Scientist: How can a small helical binder grip a site made largely of loops, where oily and aromatic side chains mingle with charged ones? The target is a peroxiredoxin-like protein.

Its sequence is: MSLLESEKIPLGSLLPDFRLTDPNGKTYSSDQISGSTGLLLIVTCNHCPYAQAIWPRLIRFAGEILSLGVRTVAINPNIHPDYPDDSPEMMLVKIKEWKISFPYLVDETQEVSKKLKAMCTPDIYLYDGEQRLYYHGRMDDNWKNEKQVSRKELEYAVHQLVKGNPAPINQMPSMGCSIKWKE

The starting 63-residue minibinder is: NPLTPDEKFALGMMGEIELFVRIAKRKGKTPVFEEFDKEMNLAIPSPEEQALFRSYFEKVARQ

Structure prediction before any mutation:
Amino acid sequence: MSLLESEKIPLGSLLPDFRLTDPNGKTYSSDQISGSTGLLLIVTCNHCPYAQAIWPRLIRFAGEILSLGVRTVAINPNIHPDYPDDSPEMMLVKIKEWKISFPYLVDETQEVSKKLKAMCTPDIYLYDGEQRLYYHGRMDDNWKNEKQVSRKELEYAVHQLVKGNPAPINQMPSMGCSIKWKE
Amino acid sequence: NPLTPDEKFALGMMGEIELFVRIAKRKGKTPVFEEFDKEMNLAIPSPEEQALFRSYFEKVARQ
């Protein structure tokens, strides 16, 4: 398999415990990060063209679902000397330029991303109000061109979660660049 | 005029090619498109885009 797709993990899995900082040094913990309805968690970074294509949609979507009681957090595991565009300093630049209103956290040890079994950037997780995995998959069916989207799997999953319905059975994988794992 | 989504993706990927080649050469290694392709999941973009990126990769690798 040469494709880098998100790995299937059991629905209902608990959100890993974490305490991570944003690039300003503010600490966020897993026990205080969720909204009343749920949490949208994205493993992502600055440099990856797949992540870049999705970022505007995710920022807009994060703003829309806040009123539904779903909070958003992004986690960057790609803190690596060869990828300076992903540095905490460059994360601050992106937060300011793109007006990112949700936490964008540094996973420098990569332990949280490993516990999530993250494979690529972006890798997208929706947790319910009890922090159990509800949806793990792609945002929609056209990561490159939003104007040609015909299926919005993440939006559907959030709406099902809000209604109290069971998690969607079919979950299409997210795709992106490999995570830059430290050795 | 703003860039189309295809143009934005292509420009981003060309930057990744330049970085990948630079890193490989800095480490004294010959840059290999198939390794780049695997890391960047190029098999998912269209065959036309993959050919474009291979051509650009080979150009940058020769510089």
């Amino acid at each position: 398999m040469s494709l880098l797709e998100s790995e299937k993990i059991p629905l209902g899995s608990l959100l890993p415990d974490f305490r991570l900082t944003d690039p300003n040094g503010k600490t966020y913990s897993s026990d205080q990060i969720s909204g009343s309805t749920g949490l949208l968690l994205i493993v992502t970074c600055n440099h990856c063209p797949y992540a870049q294509a999705i970022w505007p949609r995710l920022i807009r979507f994060a703003g829309e679902i806040l009123s539904l009681g779903v909070r958003t957090v992004a986690i960057n595991p790609n803190i690596h000397p060869d990828y300076p565009d992903d540095s905490p300093e460059m994360m601050l630049v992106k937060i300011k330029e793109w007006k990112i209103s949700f936490p964008y956290l540094v996973d420098e040890t990569q332990e949280v991303s490993k516990k999530l079994k993250a494979m690529c950037t972006p890798d997208i997780y929706l947790y319910d109000g009890e922090q159990r995995l509800y949806y793990h998959g792609r945002m929609d069916d056209n990561w490159k061109n939003e104007k040609q989207v015909s299926r919005k799997e993440l939006e559907y999953a959030v709406h099902q979660l809000v209604k109290g319905n069971p998690a969607p059975i079919n979950q299409m994988p997210s795709m992106g660049c490999s995570i830059k794992w430290k050795e | 005029n703003p860039l189309t989504p295809d143009e934005k993706f292509a420009l981003g990927m060309m930057g990744e090619i330049e970085l990948f080649v630079r890193i490989a050469k800095r480490k004294g290694k010959t840059p290999v498109f198939e390794e780049f392709d695997k890391e960047m999941n190029l098999a998912i973009p269209s065959p036309e885009e993959q050919a474009l990126f291979r051509s650009y990769f080979e150009k940058v690798a020769r510089q």

Colleague: It has to bury nonpolar surface without stranding polar groups away from water. All structures and binding outcomes here are computed, not measured. Each mutant is made from the best design so far and compared with it.

Scientist: Will the target be bound less tightly after F9M, in the binder's first helix?

Colleague: Yes, less tightly, by prediction. An aromatic ring gives way to a flexible chain, but neither design docks convincingly, so contacts cannot explain the loss. F9 stays.

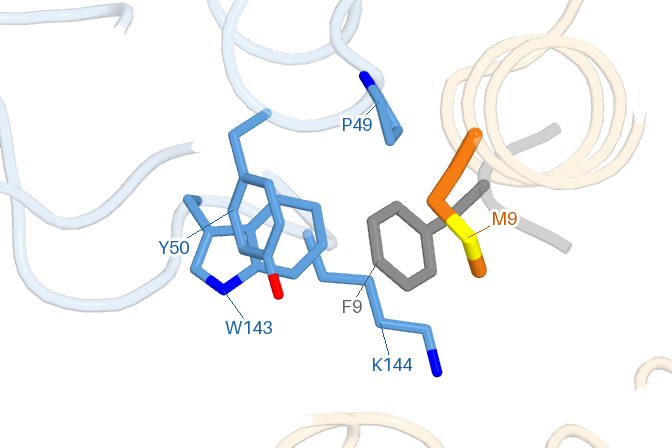
F9M near target P49, Y50, W143 and K144, with the old side chain gray, the new one orange and target residues blue. Each close-up shows one of several predicted models, with close polar atoms joined by dashes; the text counts only contacts that most of the models share.

Scientist: True or false: P45K, in a binder loop, would favor binding.

Colleague: False; predicted binding is about the same. The lysine finds no lasting partner on the target, and P45 is retained.

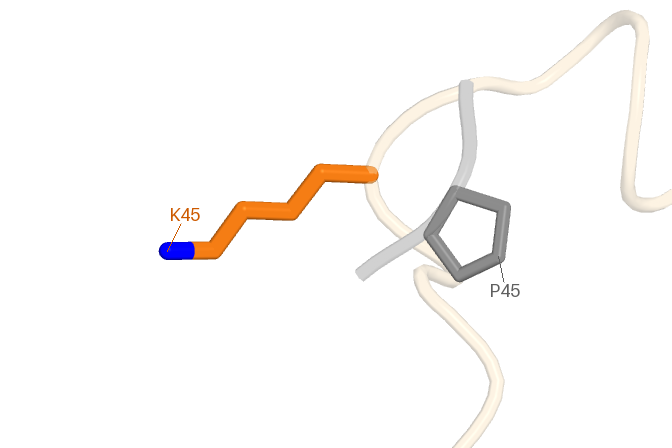
P45K, with the old binder laid onto the new pose and no target residue close enough to draw.

Scientist: Do I23V and K25R, both in the first helix, render the binder less effective?

Colleague: No, more effective, the prediction says. The binder now has a credible placement, with the smaller V23 against target D82 and R25 making no consistent contact. Neither mutation can take sole credit, and both carry forward.

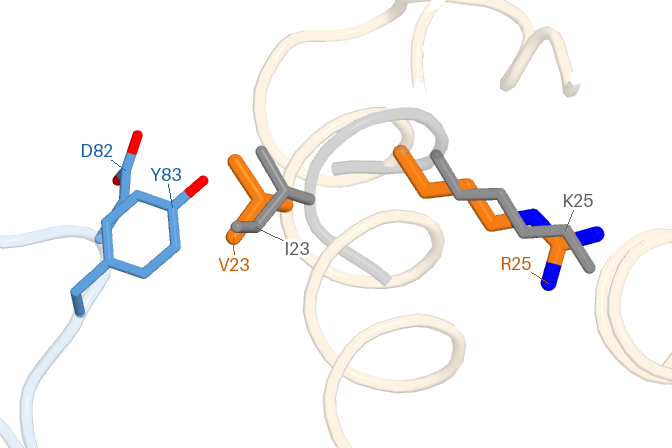
I23V and K25R with target D82 and Y83.

Scientist: Will the target be bound less tightly after D6Q and E49A?

Colleague: Yes, the modelled binding is weaker. Binder D6, in the first helix, and E49, in the third, both form salt bridges with target K144. With both charges gone, the docking becomes uncertain. That lysine probably wants acidic partners, so both stay.

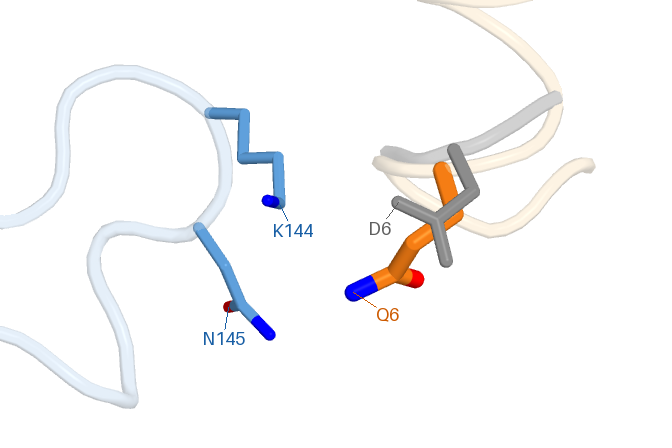
D6Q with target K144 and N145.

Scientist: True or false: F9K with L19Q would favor binding.

Colleague: False; the pair is predicted to disfavor it strongly. Along the first helix, F9 nestles among target P49, Y50, W143 and K144, while L19 touches target Y83. The mutant has no reliable placement. Polar replacements plausibly suit these surfaces poorly, and although the mutations come together, the result agrees with F9M in favoring the ring.

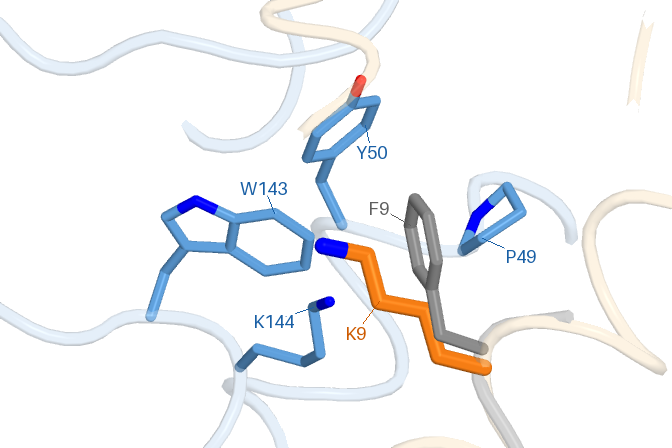
F9K laid onto the earlier design's pose, with target P49, Y50, W143 and K144.

Scientist: Does N41V render the binder less effective?

Colleague: Yes, less effective in the model. This loop asparagine hydrogen-bonds to the backbone of target G176, and its own backbone bonds to target Y50. Valine's side chain cannot hydrogen-bond, which may be why the mutant lacks a dependable pose.

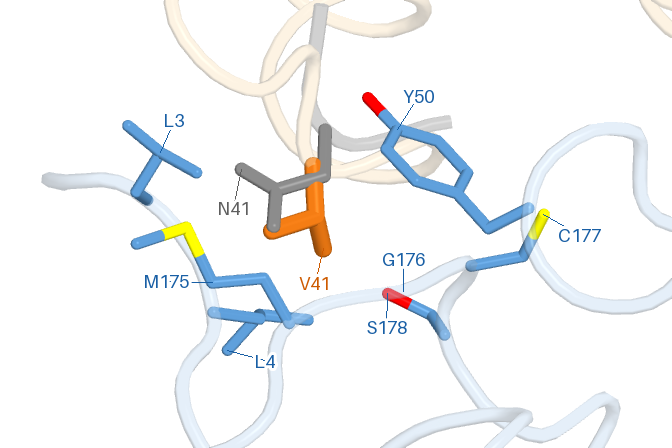
N41V with target L3, L4, Y50 and M175 through S178.

Scientist: Will the target be bound less tightly after D6E and I44W?

Colleague: Yes, much less tightly, as computed. D6 pairs with target K144, and loop residue I44 fits against target Y50, W143 and M175; afterwards no clear docking remains. Glutamate preserves the charge, so I suspect tryptophan's bulk, though the longer acid could contribute.

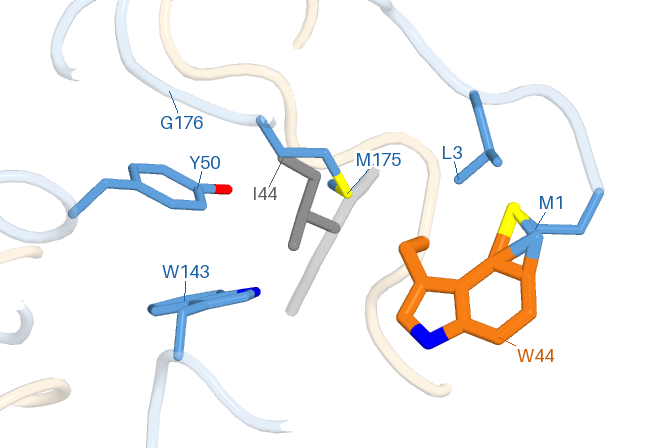
I44W with target M1, L3, Y50, W143, M175 and G176.

Scientist: True or false: E16M, in the first helix, would favor binding.

Colleague: True, and the predicted gain is large. Both side chains lie against target H47 and P49, but methionine probably covers them without the cost of pulling a charge out of water. Binder A43 also gains contact with target L3. This mutant becomes the best design so far.

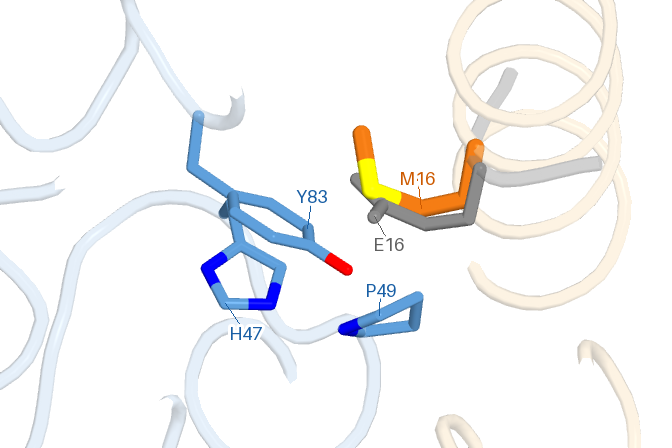
E16M with target H47, P49 and Y83.

Scientist: Does E49D render the binder less effective?

Colleague: Yes, far less effective by prediction, even though the salt bridge to target K144 survives. Binder E39 loses its backbone hydrogen bond to target K180, and A43 leaves target L3. Perhaps the shorter acid reaches the lysine only by shifting the binder. E49 stays.

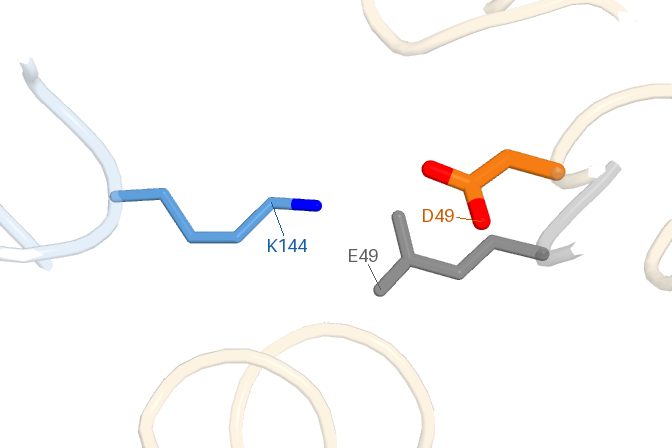
E49D with target K144.

Scientist: Will the target be bound less tightly after D37E, in the second helix?

Colleague: No, it is expected to be bound more tightly. The aspartate has no regular partner, whereas glutamate rests against target M1, which binder A43 now touches too. The charge is unchanged, so extra reach is the likely benefit. E37 carries forward.

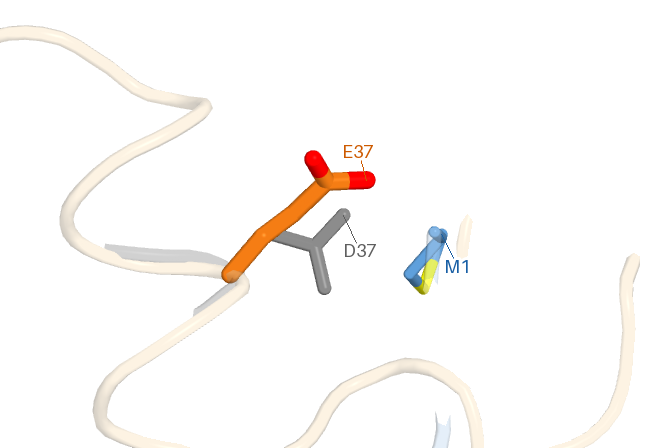
D37E with target M1.

Scientist: True or false: M16Y with P45L would favor binding.

Colleague: False; modelled binding weakens. M16 now touches target H47, P49 and Y83; tyrosine gives up P49 and hydrogen-bonds to target K180. Leucine meets target Y50 and W143, where proline only grazes Y50. Elsewhere, binder R26 gains a salt bridge to target D82, but the E39 bond to K180 goes, as does binder P5's contact with target K144. The larger residues may unseat the binder, and neither is kept.

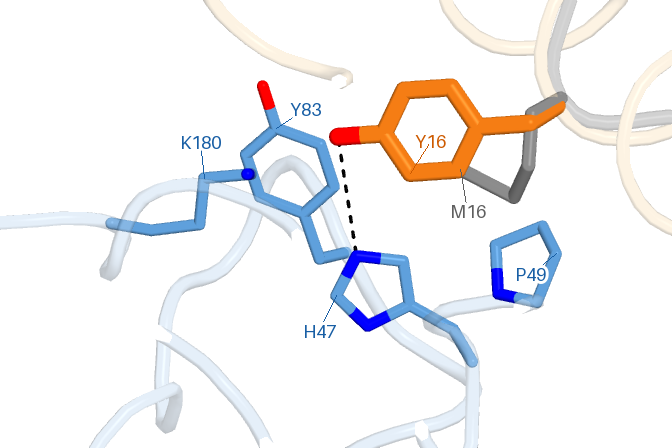
M16Y with target H47, P49, Y83 and K180.

Scientist: Does A43M render the binder less effective?

Colleague: Yes, the computed loss is large. This loop alanine tucks against target M1 and L3, while methionine keeps only M1. Binder E37 loses M1, and L19 slides from target P84 to Y83. There seems to be too little room for a long side chain.

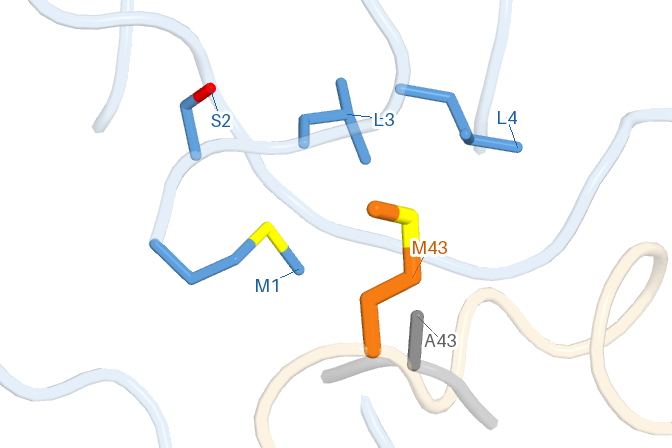
A43M with target M1, S2, L3 and L4.

Scientist: Will the target be bound less tightly after M16S and E49W?

Colleague: Yes, far less tightly in the prediction, with no trustworthy pose. Serine is presumably too small to cover target H47, P49 and Y83 as methionine does, and tryptophan cannot form glutamate's salt bridge with target K144. Either could be responsible.

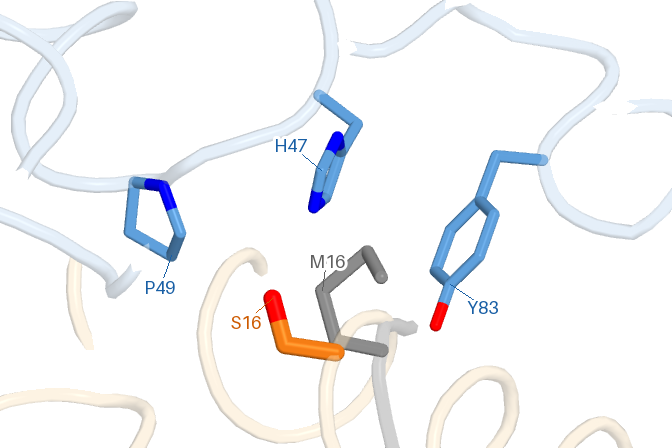
M16S with target H47, P49 and Y83.

Scientist: True or false: I44V would favor binding.

Colleague: False; binding is expected to be essentially unaffected. Valine keeps isoleucine's contacts with target L3, Y50, W143 and M175, losing only G176. A slightly smaller branched residue apparently suffices, but I44 remains.

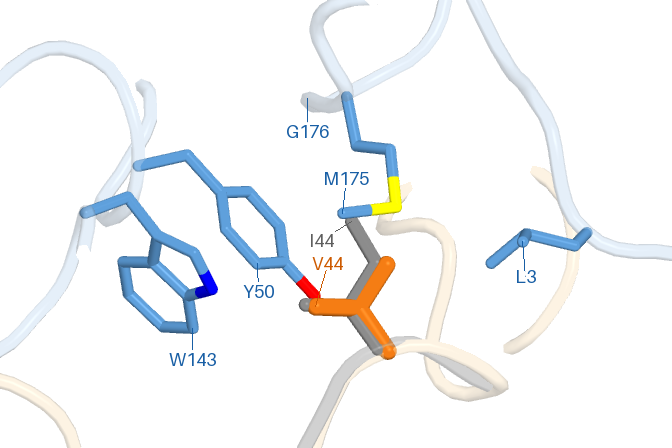
I44V with target L3, Y50, W143, M175 and G176.

Scientist: Does E49F render the binder less effective?

Colleague: Yes, much less effective, as modelled. The ring leans on target K144 but cannot pair with its charge. Binder R26 gains a salt bridge to target D82, yet E39 loses its bond to target K180, A43 leaves target M1, and L19 shifts from target P84 to Y83. Together with E49D, this suggests that both charge and length matter.

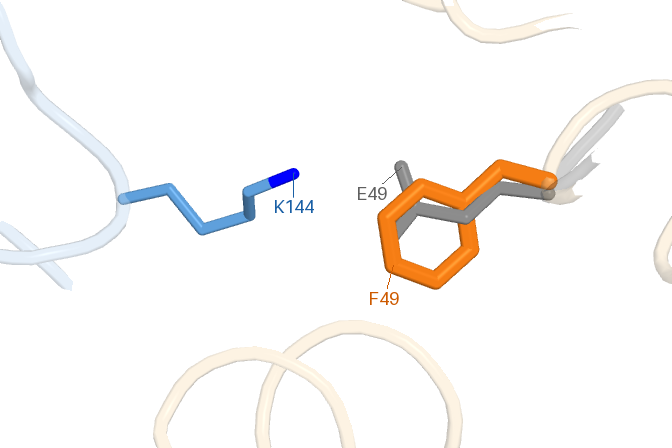
E49F with target K144.

Scientist: Will the target be bound less tightly after G12N and E37Y?

Colleague: Yes, predicted binding falls sharply. G12, in the first helix, just brushes target P49, and E37 lies against target M1; the mutant has no convincing placement. Asparagine may crowd the proline, or tyrosine may fit poorly beside M1, but the two effects cannot be separated.

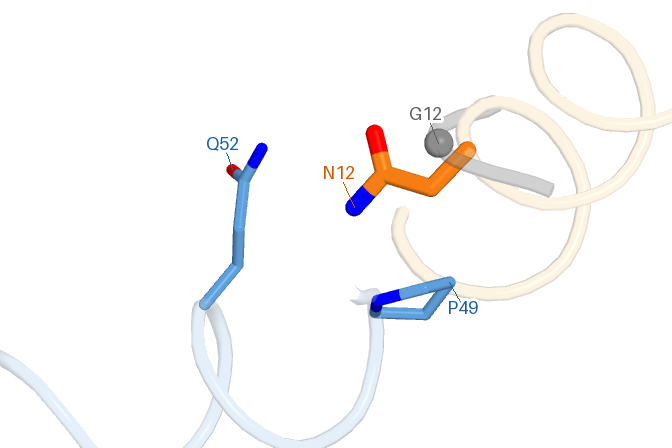
G12N with target P49 and Q52.

Scientist: Which design is best overall?

Colleague: The one carrying E16M, I23V, K25R and D37E. It is predicted to bind far better than the start, with a confidently modelled interface.

Its sequence is: NPLTPDEKFALGMMGMIELFVRVARRKGKTPVFEEFEKEMNLAIPSPEEQALFRSYFEKVARQ

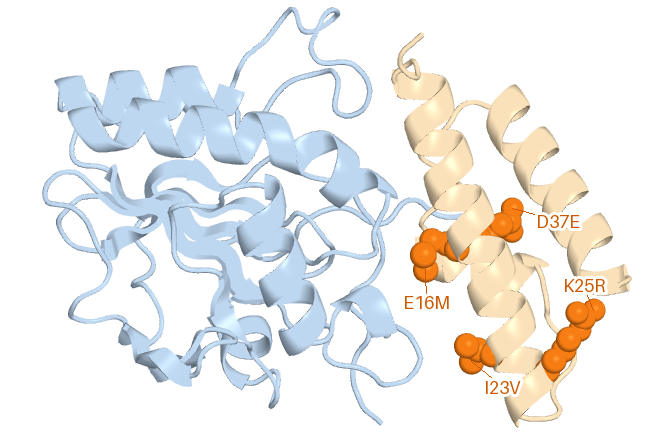
The final complex, with the target pale blue, the binder pale orange and side chains that differ from the start as orange spheres.

Scientist: So what does this target want from a binder?

Colleague: The predictions favor nonpolar cover around target P49, Y50 and W143, supplied by binder F9, M13, M16, M40 and I44. They prefer an aromatic ring at binder position 9, methionine at 16, a modest branched residue at 44 and a small one at 43.

Around that core, they favor binder D6 and E49 pairing with target K144, N41 bonding to the target backbone, and E37 reaching target M1. Binder E39 also bonds to target Y83, S178 and K180, while V23 and K27 meet target D82, though these residues' individual contributions are unknown.

They argue against charge on the nonpolar patch, extra bulk at binder position 43 and probably 44, and shortening or neutralizing E49. Even a mutation that adds a contact is disfavored when it appears to disturb the fit elsewhere.